Researcher: How does a helical binder grip a site made almost entirely of loops, where exposed backbone, hydrophobic side chains and charges lie close together? The target is a bacterial anaerobic ribonucleoside-triphosphate reductase-activating protein, and the binder is an 83-residue minibinder that meets it with two helices.

Target sequence: MRYGQIRQYDIANGPGIRATVFVTGCSRRCVNCFNEEYQDFNAGSEWTAAETERLISYLQDDTNSGLTLLGGEPMENAEDLLALVQAVRRAVPEKSIWVYSGFLYEEILTQPARKALLEACDVLVDGPFVDAMKDPGLYFRGSSNQRIIDVAKSREAGRAVLLWPDGR

Starting binder: SMRQLMALKERLQQEAIVEIRRIKREIGRAEQRVALGIDVAEARREIRRANARFARFVNRAQAKMSREIKQLFNRLEREARQA

The two are predicted to dock like this:
Amino acid sequence: MRYGQIRQYDIANGPGIRATVFVTGCSRRCVNCFNEEYQDFNAGSEWTAAETERLISYLQDDTNSGLTLLGGEPMENAEDLLALVQAVRRAVPEKSIWVYSGFLYEEILTQPARKALLEACDVLVDGPFVDAMKDPGLYFRGSSNQRIIDVAKSREAGRAVLLWPDGR
Amino acid sequence: SMRQLMALKERLQQEAIVEIRRIKREIGRAEQRVALGIDVAEARREIRRANARFARFVNRAQAKMSREIKQLFNRLEREARQA
């Protein structure tokens, strides 16, 4: 897979300070997409073992809260990202893993590789950016249609379960 | 425009990183004292207090970002309606 950025200190895309990976590649063409520079599957740099080692070193910092997967569309890189998530889980099992996707939770479940990545993560922020519903002040979202989903509880319940059911 | 909102978000992110780096340097100095065996109990207390300040700062910075981004968005929406 390819990536546009690895951000060591990210306060915008999840609770606390996160290390955030912006992968490249997205087949969706959202109006006014926040991450247009990451849409091209050929953009950015090649992900190698050196990137994995660098990311793990960021996550080993006691002040780091976890890993966020973002960029273009993480679910377009599901197999490579699953391998990364598994390496992260082995190295820093205590750190949370958040994944963003323009696909809905229900759509992700229909694709085996995407489902596998989803179920290796702790939290999904699902849904496409919808310009007509934009609210840039929302915590960790760009538009009000998007959901912050607790992956483990959703698997247990057999349906999407919000991480913060009272609307944070 | 969305570019203005993203630019503000990035600026607020970078401003927060300045304070984050300052707190991390404070922690690093105390960690060096632990490694050298100098005032280890006090150095460990300093690390705990700095970590607590770090967590509170991050929470406030996230709330500030959300608030300022929303304020800019509302202003831009007003200006677009008046044009």

Modeller: The structures and the effects on binding are all computed rather than measured, so they may be mistaken. Each variant is compared with the parent sequence, meaning the best design up to that point.

Researcher: What does K9R+A16L do in helix 1?

Modeller: It scores below the parent sequence. Binder Lys9 and Ala16 only graze target Ala12 and Ile11, respectively. The variant has no reliably modelled binding arrangement, so there are no new contacts to interpret. Leucine may crowd a close approach to the target, but neither change can be singled out.

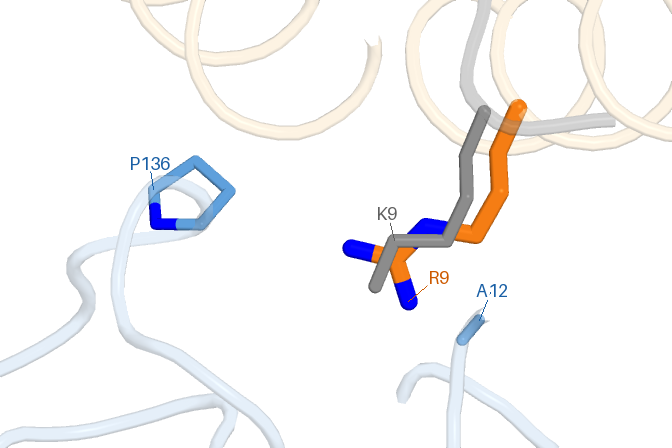
K9R near target Ala12 and Pro136, with the old side chain gray, the new one orange and target residues blue. These views use one predicted model apiece and draw its polar contacts as dashes; a bond that most other predictions lack is treated as absent in the text.

Researcher: And K70S, in helix 2?

Modeller: Predicted affinity is essentially unchanged, and the parent sequence stays. Binder Lys70 forms a salt bridge with target Asp135, whereas the short serine just brushes target Gly137. That bridge may be worth little overall, as is common for charge pairs exposed to water.

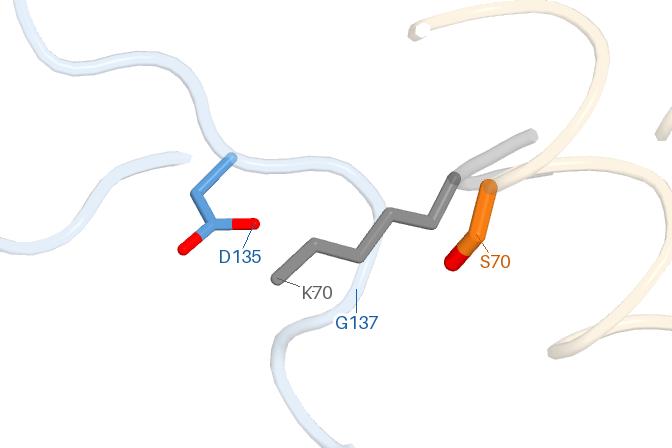
K70S with target Asp135 and Gly137.

Researcher: What about F73N, a turn further along?

Modeller: It outperforms the parent sequence in silico and is carried forward. Binder Phe73 rests against target Lys134 and Pro136, while asparagine keeps only the proline contact. The contacts alone do not explain the gain, though a small polar amide may suit this charged loop better than an aromatic ring.

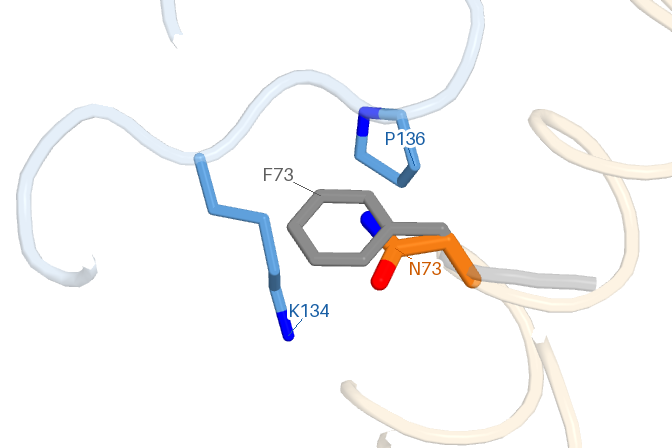
F73N with target Lys134 and Pro136.

Researcher: How does Q62V fare, in the middle of helix 2?

Modeller: Predicted affinity decreases, so glutamine stays. Binder Gln62 hydrogen-bonds to the backbone of target Ile11, Gly14 and Gly16, and lies against target Ile11 and Phe140. Valine has no side-chain donor or acceptor and hardly reaches target Ile11. Binder Ile17 and Ser66 lose contacts too, suggesting that the glutamine helps seat both helices.

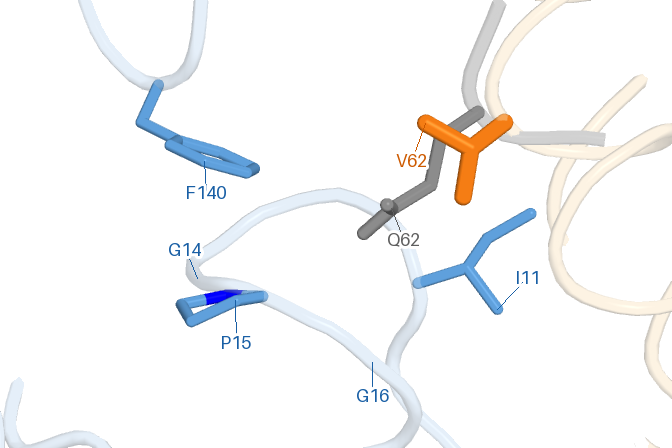
Q62V with target Ile11, Gly14, Pro15, Gly16 and Phe140.

Researcher: What happens with E77M, near the binder's C-terminus?

Modeller: The variant scores below the parent sequence and is set aside. Binder Glu77 sits at the edge of target Lys134's reach, and methionine finds no lasting partner. A weak charge attraction may be lost, but so marginal a contact explains little.

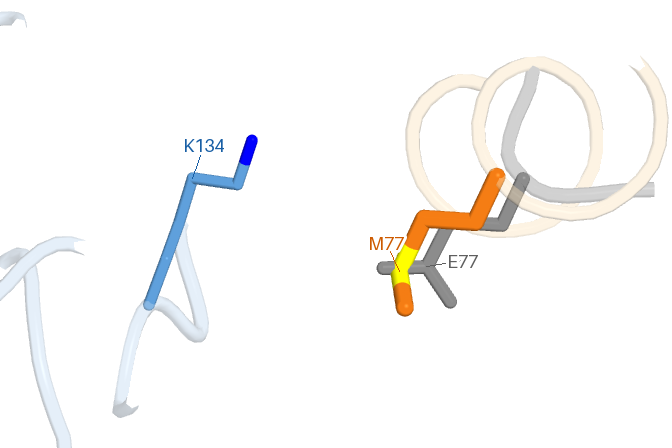
E77M with target Lys134.

Researcher: And N51K+S66R, both in helix 2?

Modeller: Predicted affinity increases, and both changes are kept. Binder Asn51 merely skims target Thr63, whereas lysine reaches target Asp62 to form a salt bridge. At binder position 66, arginine trades serine's hydrogen bond to the target Gly137 backbone for one to target Tyr139, while still leaning on that tyrosine. Longer side chains plausibly reach useful polar partners, though either change could account for the gain.

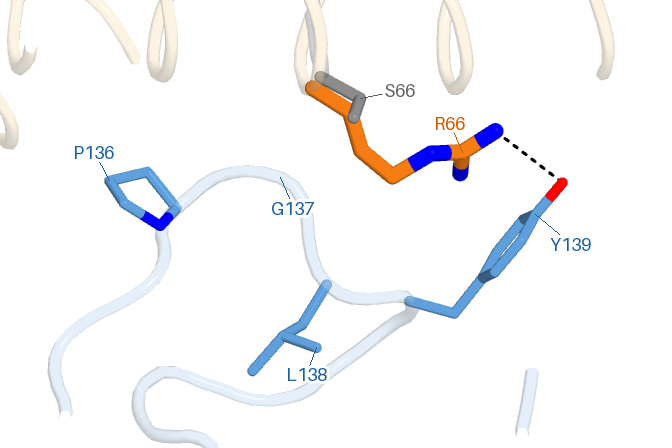
S66R with target Pro136, Gly137, Leu138 and Tyr139.

Researcher: What does I17W+V58F do, with one change in each helix?

Modeller: It underperforms badly in silico and is dropped. Binder Ile17 touches target Tyr9, and tryptophan adds target Arg7 and a hydrogen bond to that tyrosine's backbone. Binder Val58 covers target Gly16 and Ile17, and phenylalanine adds target Ile11. Yet binder Gln13, Arg21 and Gln62 all lose packing. The large rings may make their contacts by displacing their neighbours.

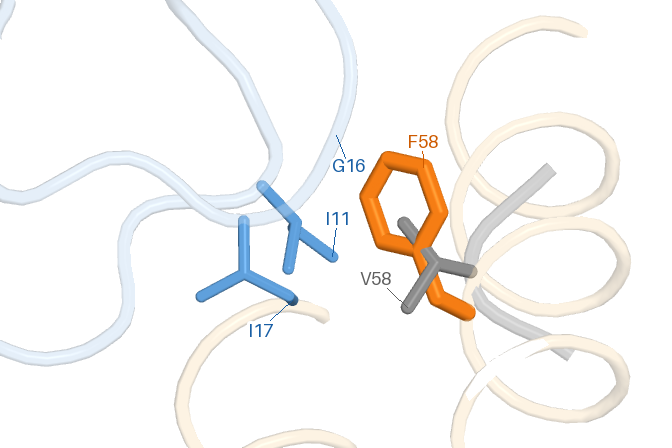
V58F with target Ile11, Gly16 and Ile17.

Researcher: How about E10L+N73R?

Modeller: That variant is much less likely to bind, by the model. In helix 1, leucine gives up binder Glu10's salt bridge to target Arg7 and gains nothing steady. Binder Asn73, which in this parent sequence also hydrogen-bonds to target Lys134, becomes an arginine that bonds to that lysine's backbone, pairs with target Asp135 and still meets target Pro136. Binder Gln13, Arg21 and Lys24 lose packing, so a loosened helix 1 may be the cause, although the changes are not separated.

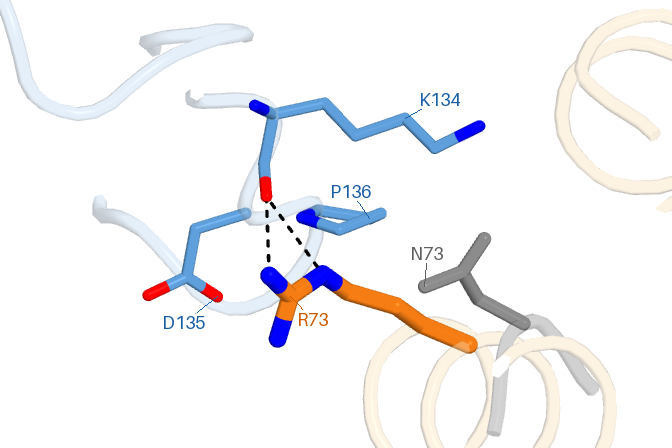
N73R with target Lys134, Asp135 and Pro136.

Researcher: And L5Y+K51E?

Modeller: It scores below the parent sequence. Early in helix 1, binder Leu5 grazes target Lys134, and tyrosine adds only a glancing touch on target Phe34. Glutamate at binder position 51 removes the salt bridge to target Asp62 and puts like charges near each other. That seems the likelier cause, though the tyrosine could contribute, and binder Arg21, Gln62 and Asn73 also lose contacts.

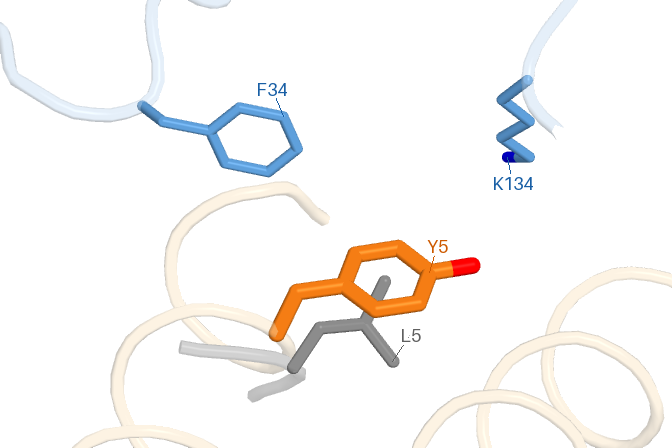
L5Y with target Phe34 and Lys134.

Researcher: What comes of R21G+A61L?

Modeller: Predicted affinity decreases sharply, and neither change is kept. Binder Arg21 lies against target Tyr9; glycine loses that contact and tends to destabilize helices. In helix 2, leucine at position 61 meets target Ile11 more fully than alanine does, while binder Lys24 loses its hydrogen bond to target Thr63. A more flexible helix 1, crowding by leucine, or both could be responsible.

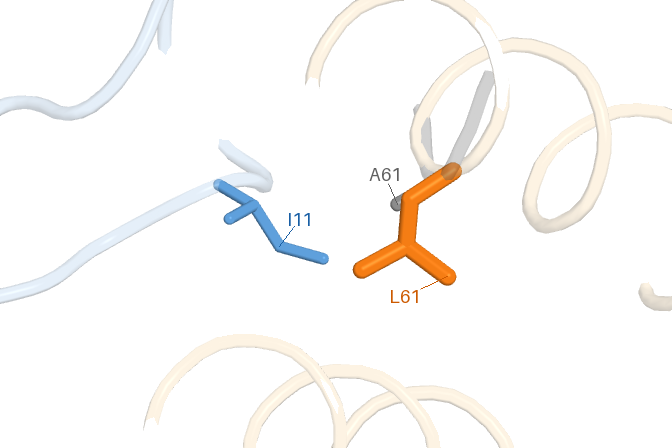
A61L with target Ile11.

Researcher: What about I69L, in helix 2?

Modeller: It scores above the parent sequence and replaces it. Binder Ile69 sits against target Pro136, while leucine scarcely touches it, so added contact is not the explanation. Leucine generally favors helices more than the beta-branched isoleucine does, which may help here.

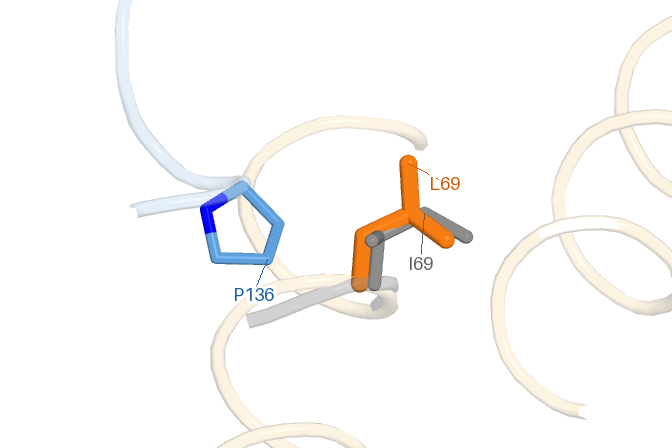
I69L with target Pro136.

Researcher: How does E77M behave in this parent sequence?

Modeller: It scores about level and is not adopted. Methionine again loses binder Glu77's faint contact with target Lys134, and binder Asn73 loses its hydrogen bond to that lysine. The contacts do not show why the earlier penalty disappears; the effect seems to depend on the surrounding sequence.

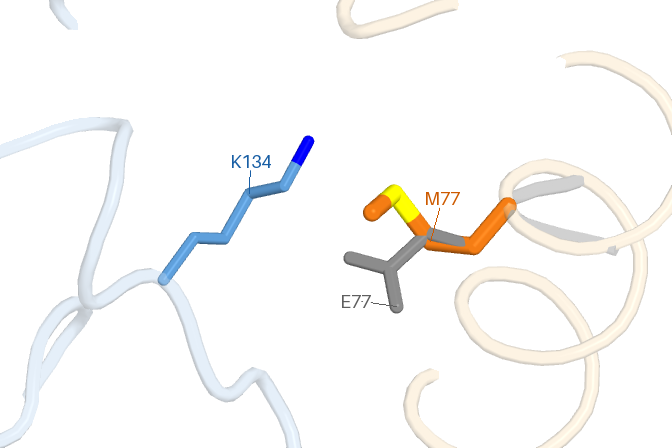
E77M beside target Lys134.

Researcher: And K24W+N73I?

Modeller: It scores far below the parent sequence. In helix 1, binder Lys24 lies on target Tyr9, pairs with target Asp61 and hydrogen-bonds to target Thr63; tryptophan only rests against the latter two. Isoleucine at binder position 73 touches target Lys134 and Pro136 without asparagine's hydrogen bond. Binder Lys51 also loses its salt bridge. Both changes put hydrophobic groups against polar partners, a plausible cost in either place.

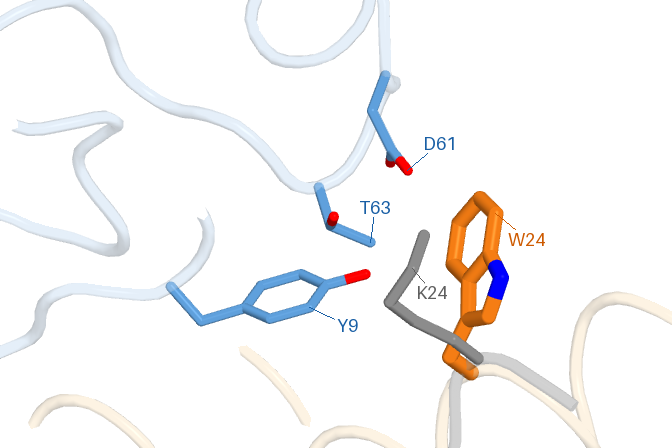
K24W with target Tyr9, Asp61 and Thr63.

Researcher: What does L69I+N73Y do?

Modeller: By the model, it is far less likely to bind, so binder Leu69 and Asn73 stay. Isoleucine regains contact with target Pro136 but reverses a favorable change. Tyrosine lies on target Lys134 and Pro136, much like the original phenylalanine, and loses asparagine's hydrogen bond. Binder Gln62, Arg66 and Lys70 also shed contacts. Together the changes may shift helix 2 against this loop.

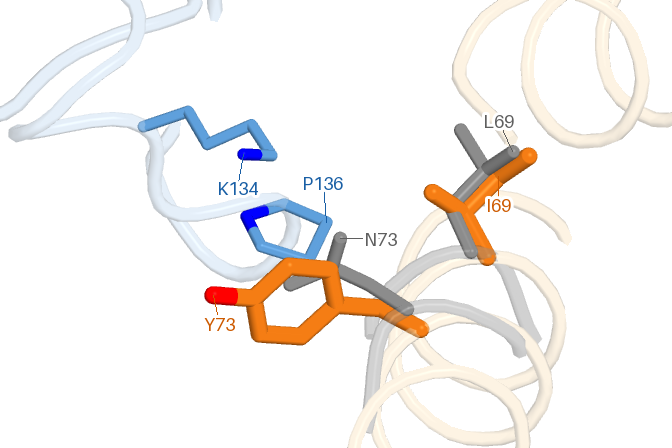
L69I+N73Y with target Lys134 and Pro136.

Researcher: How about L5A+K9R, in helix 1?

Modeller: It underperforms in silico and is set aside. In this parent sequence, binder Leu5 nestles against target Lys134 and Pro136, which alanine cannot reach. Binder Lys9 only skims target Ala12 and Asn13, while arginine hydrogen-bonds to the latter. The lost packing may outweigh that bond, but both variants containing K9R score lower, so arginine itself could be unfavorable.

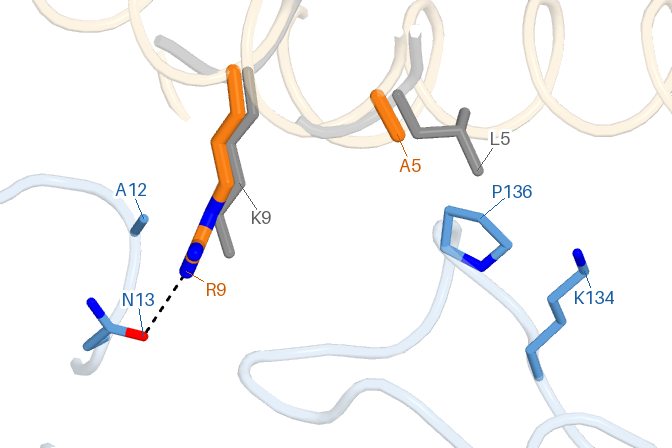
L5A+K9R with target Ala12, Asn13, Lys134 and Pro136.

Researcher: And I17V+F54L?

Modeller: Predicted affinity increases, and both changes are carried forward. The smaller side chains keep the same partners: target Tyr9 for binder Val17, and target Ile17 and Thr63 for binder Leu54. Binder Ala16 now settles on target Ile11, and binder Gln13 exchanges contact with target Asp10 for target Arg7 and a hydrogen bond to the target Tyr9 backbone. Less bulk may let the helices sit closer, though neither change is tested alone.

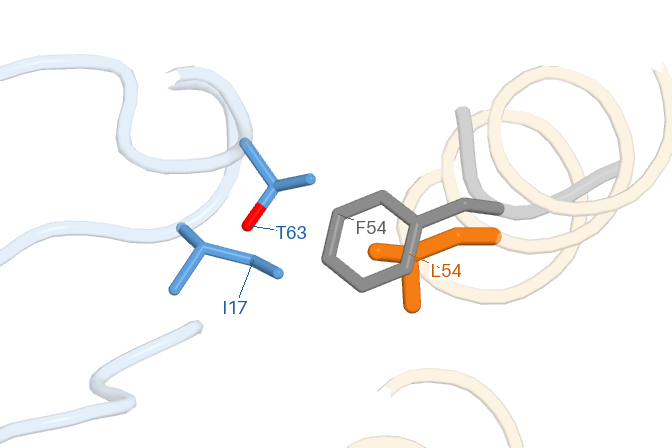
F54L with target Ile17 and Thr63.

Researcher: What happens with K70I?

Modeller: Predicted affinity holds about steady, and lysine stays. Isoleucine keeps the contact with target Gly137 and swaps the salt bridge to target Asp135 for packing against target Pro136. Binder Gln62 loses its bond to the target Gly16 backbone. As with K70S, the salt bridge appears dispensable.

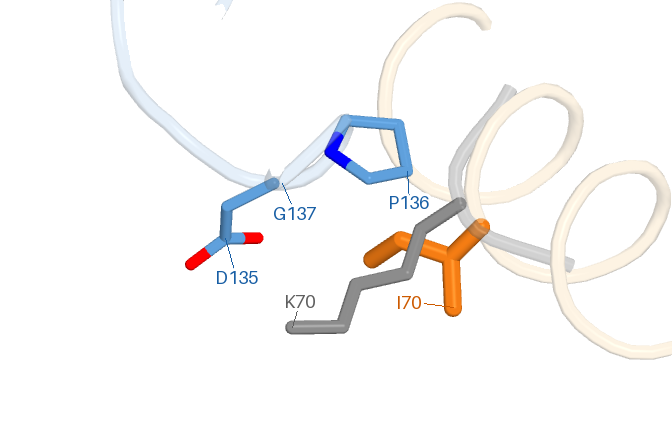
K70I with target Asp135, Pro136 and Gly137.

Researcher: Which design is best overall?

Modeller: The one carrying I17V+N51K+F54L+S66R+I69L+F73N. It scores far above the starting binder, and its interface is modelled with confidence.

Its sequence is: SMRQLMALKERLQQEAVVEIRRIKREIGRAEQRVALGIDVAEARREIRRAKARLARFVNRAQAKMRRELKQLNNRLEREARQA

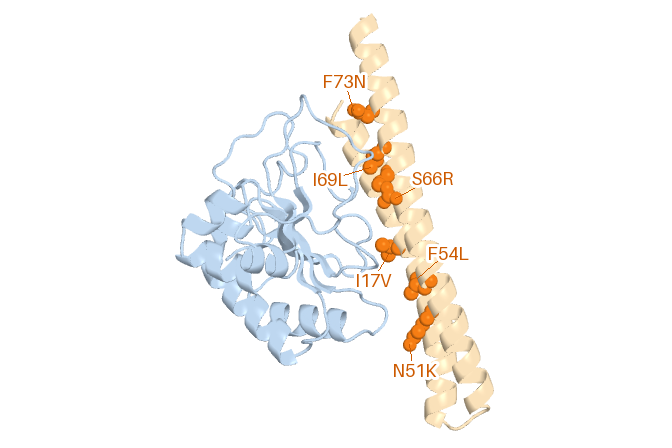
The whole final complex, with the target pale blue, the binder pale orange and side chains that differ from the start as orange spheres.

Researcher: So what does this target want from a binder?

Modeller: The predictions favor amides that bond to the target's loop backbone between Tyr9 and Gly16, supplied by binder Gln13 and Gln62, with direct evidence for the latter. Around them, they favor modest hydrophobic side chains: binder Ala16, Val17, Ile20, Leu54, Val58 and Met65 cover target Tyr9, Ile11, Ala12 and Ile17. Binder Met2 and Met6 meet target Phe34, though neither is varied.

The favored design also matches charges, pairing binder Glu10, Lys24 and Lys51 with target Arg7, Asp61 and Asp62, respectively, and lays binder Arg21 and Arg66 against target Tyr9 and Tyr139. Beside target Lys134 and Pro136, the predictions prefer binder Leu5, Leu69 and a small polar Asn73, while binder position 70 is tolerant.

They disfavor large rings at binder positions 17 and 58, glycine within helix 1, a negative charge facing target Asp62, and hydrophobic replacements at binder positions 10, 24, 62 and 73. Much of that rests on paired changes, but a recurring warning is a side chain that gains contacts while its neighbours lose theirs.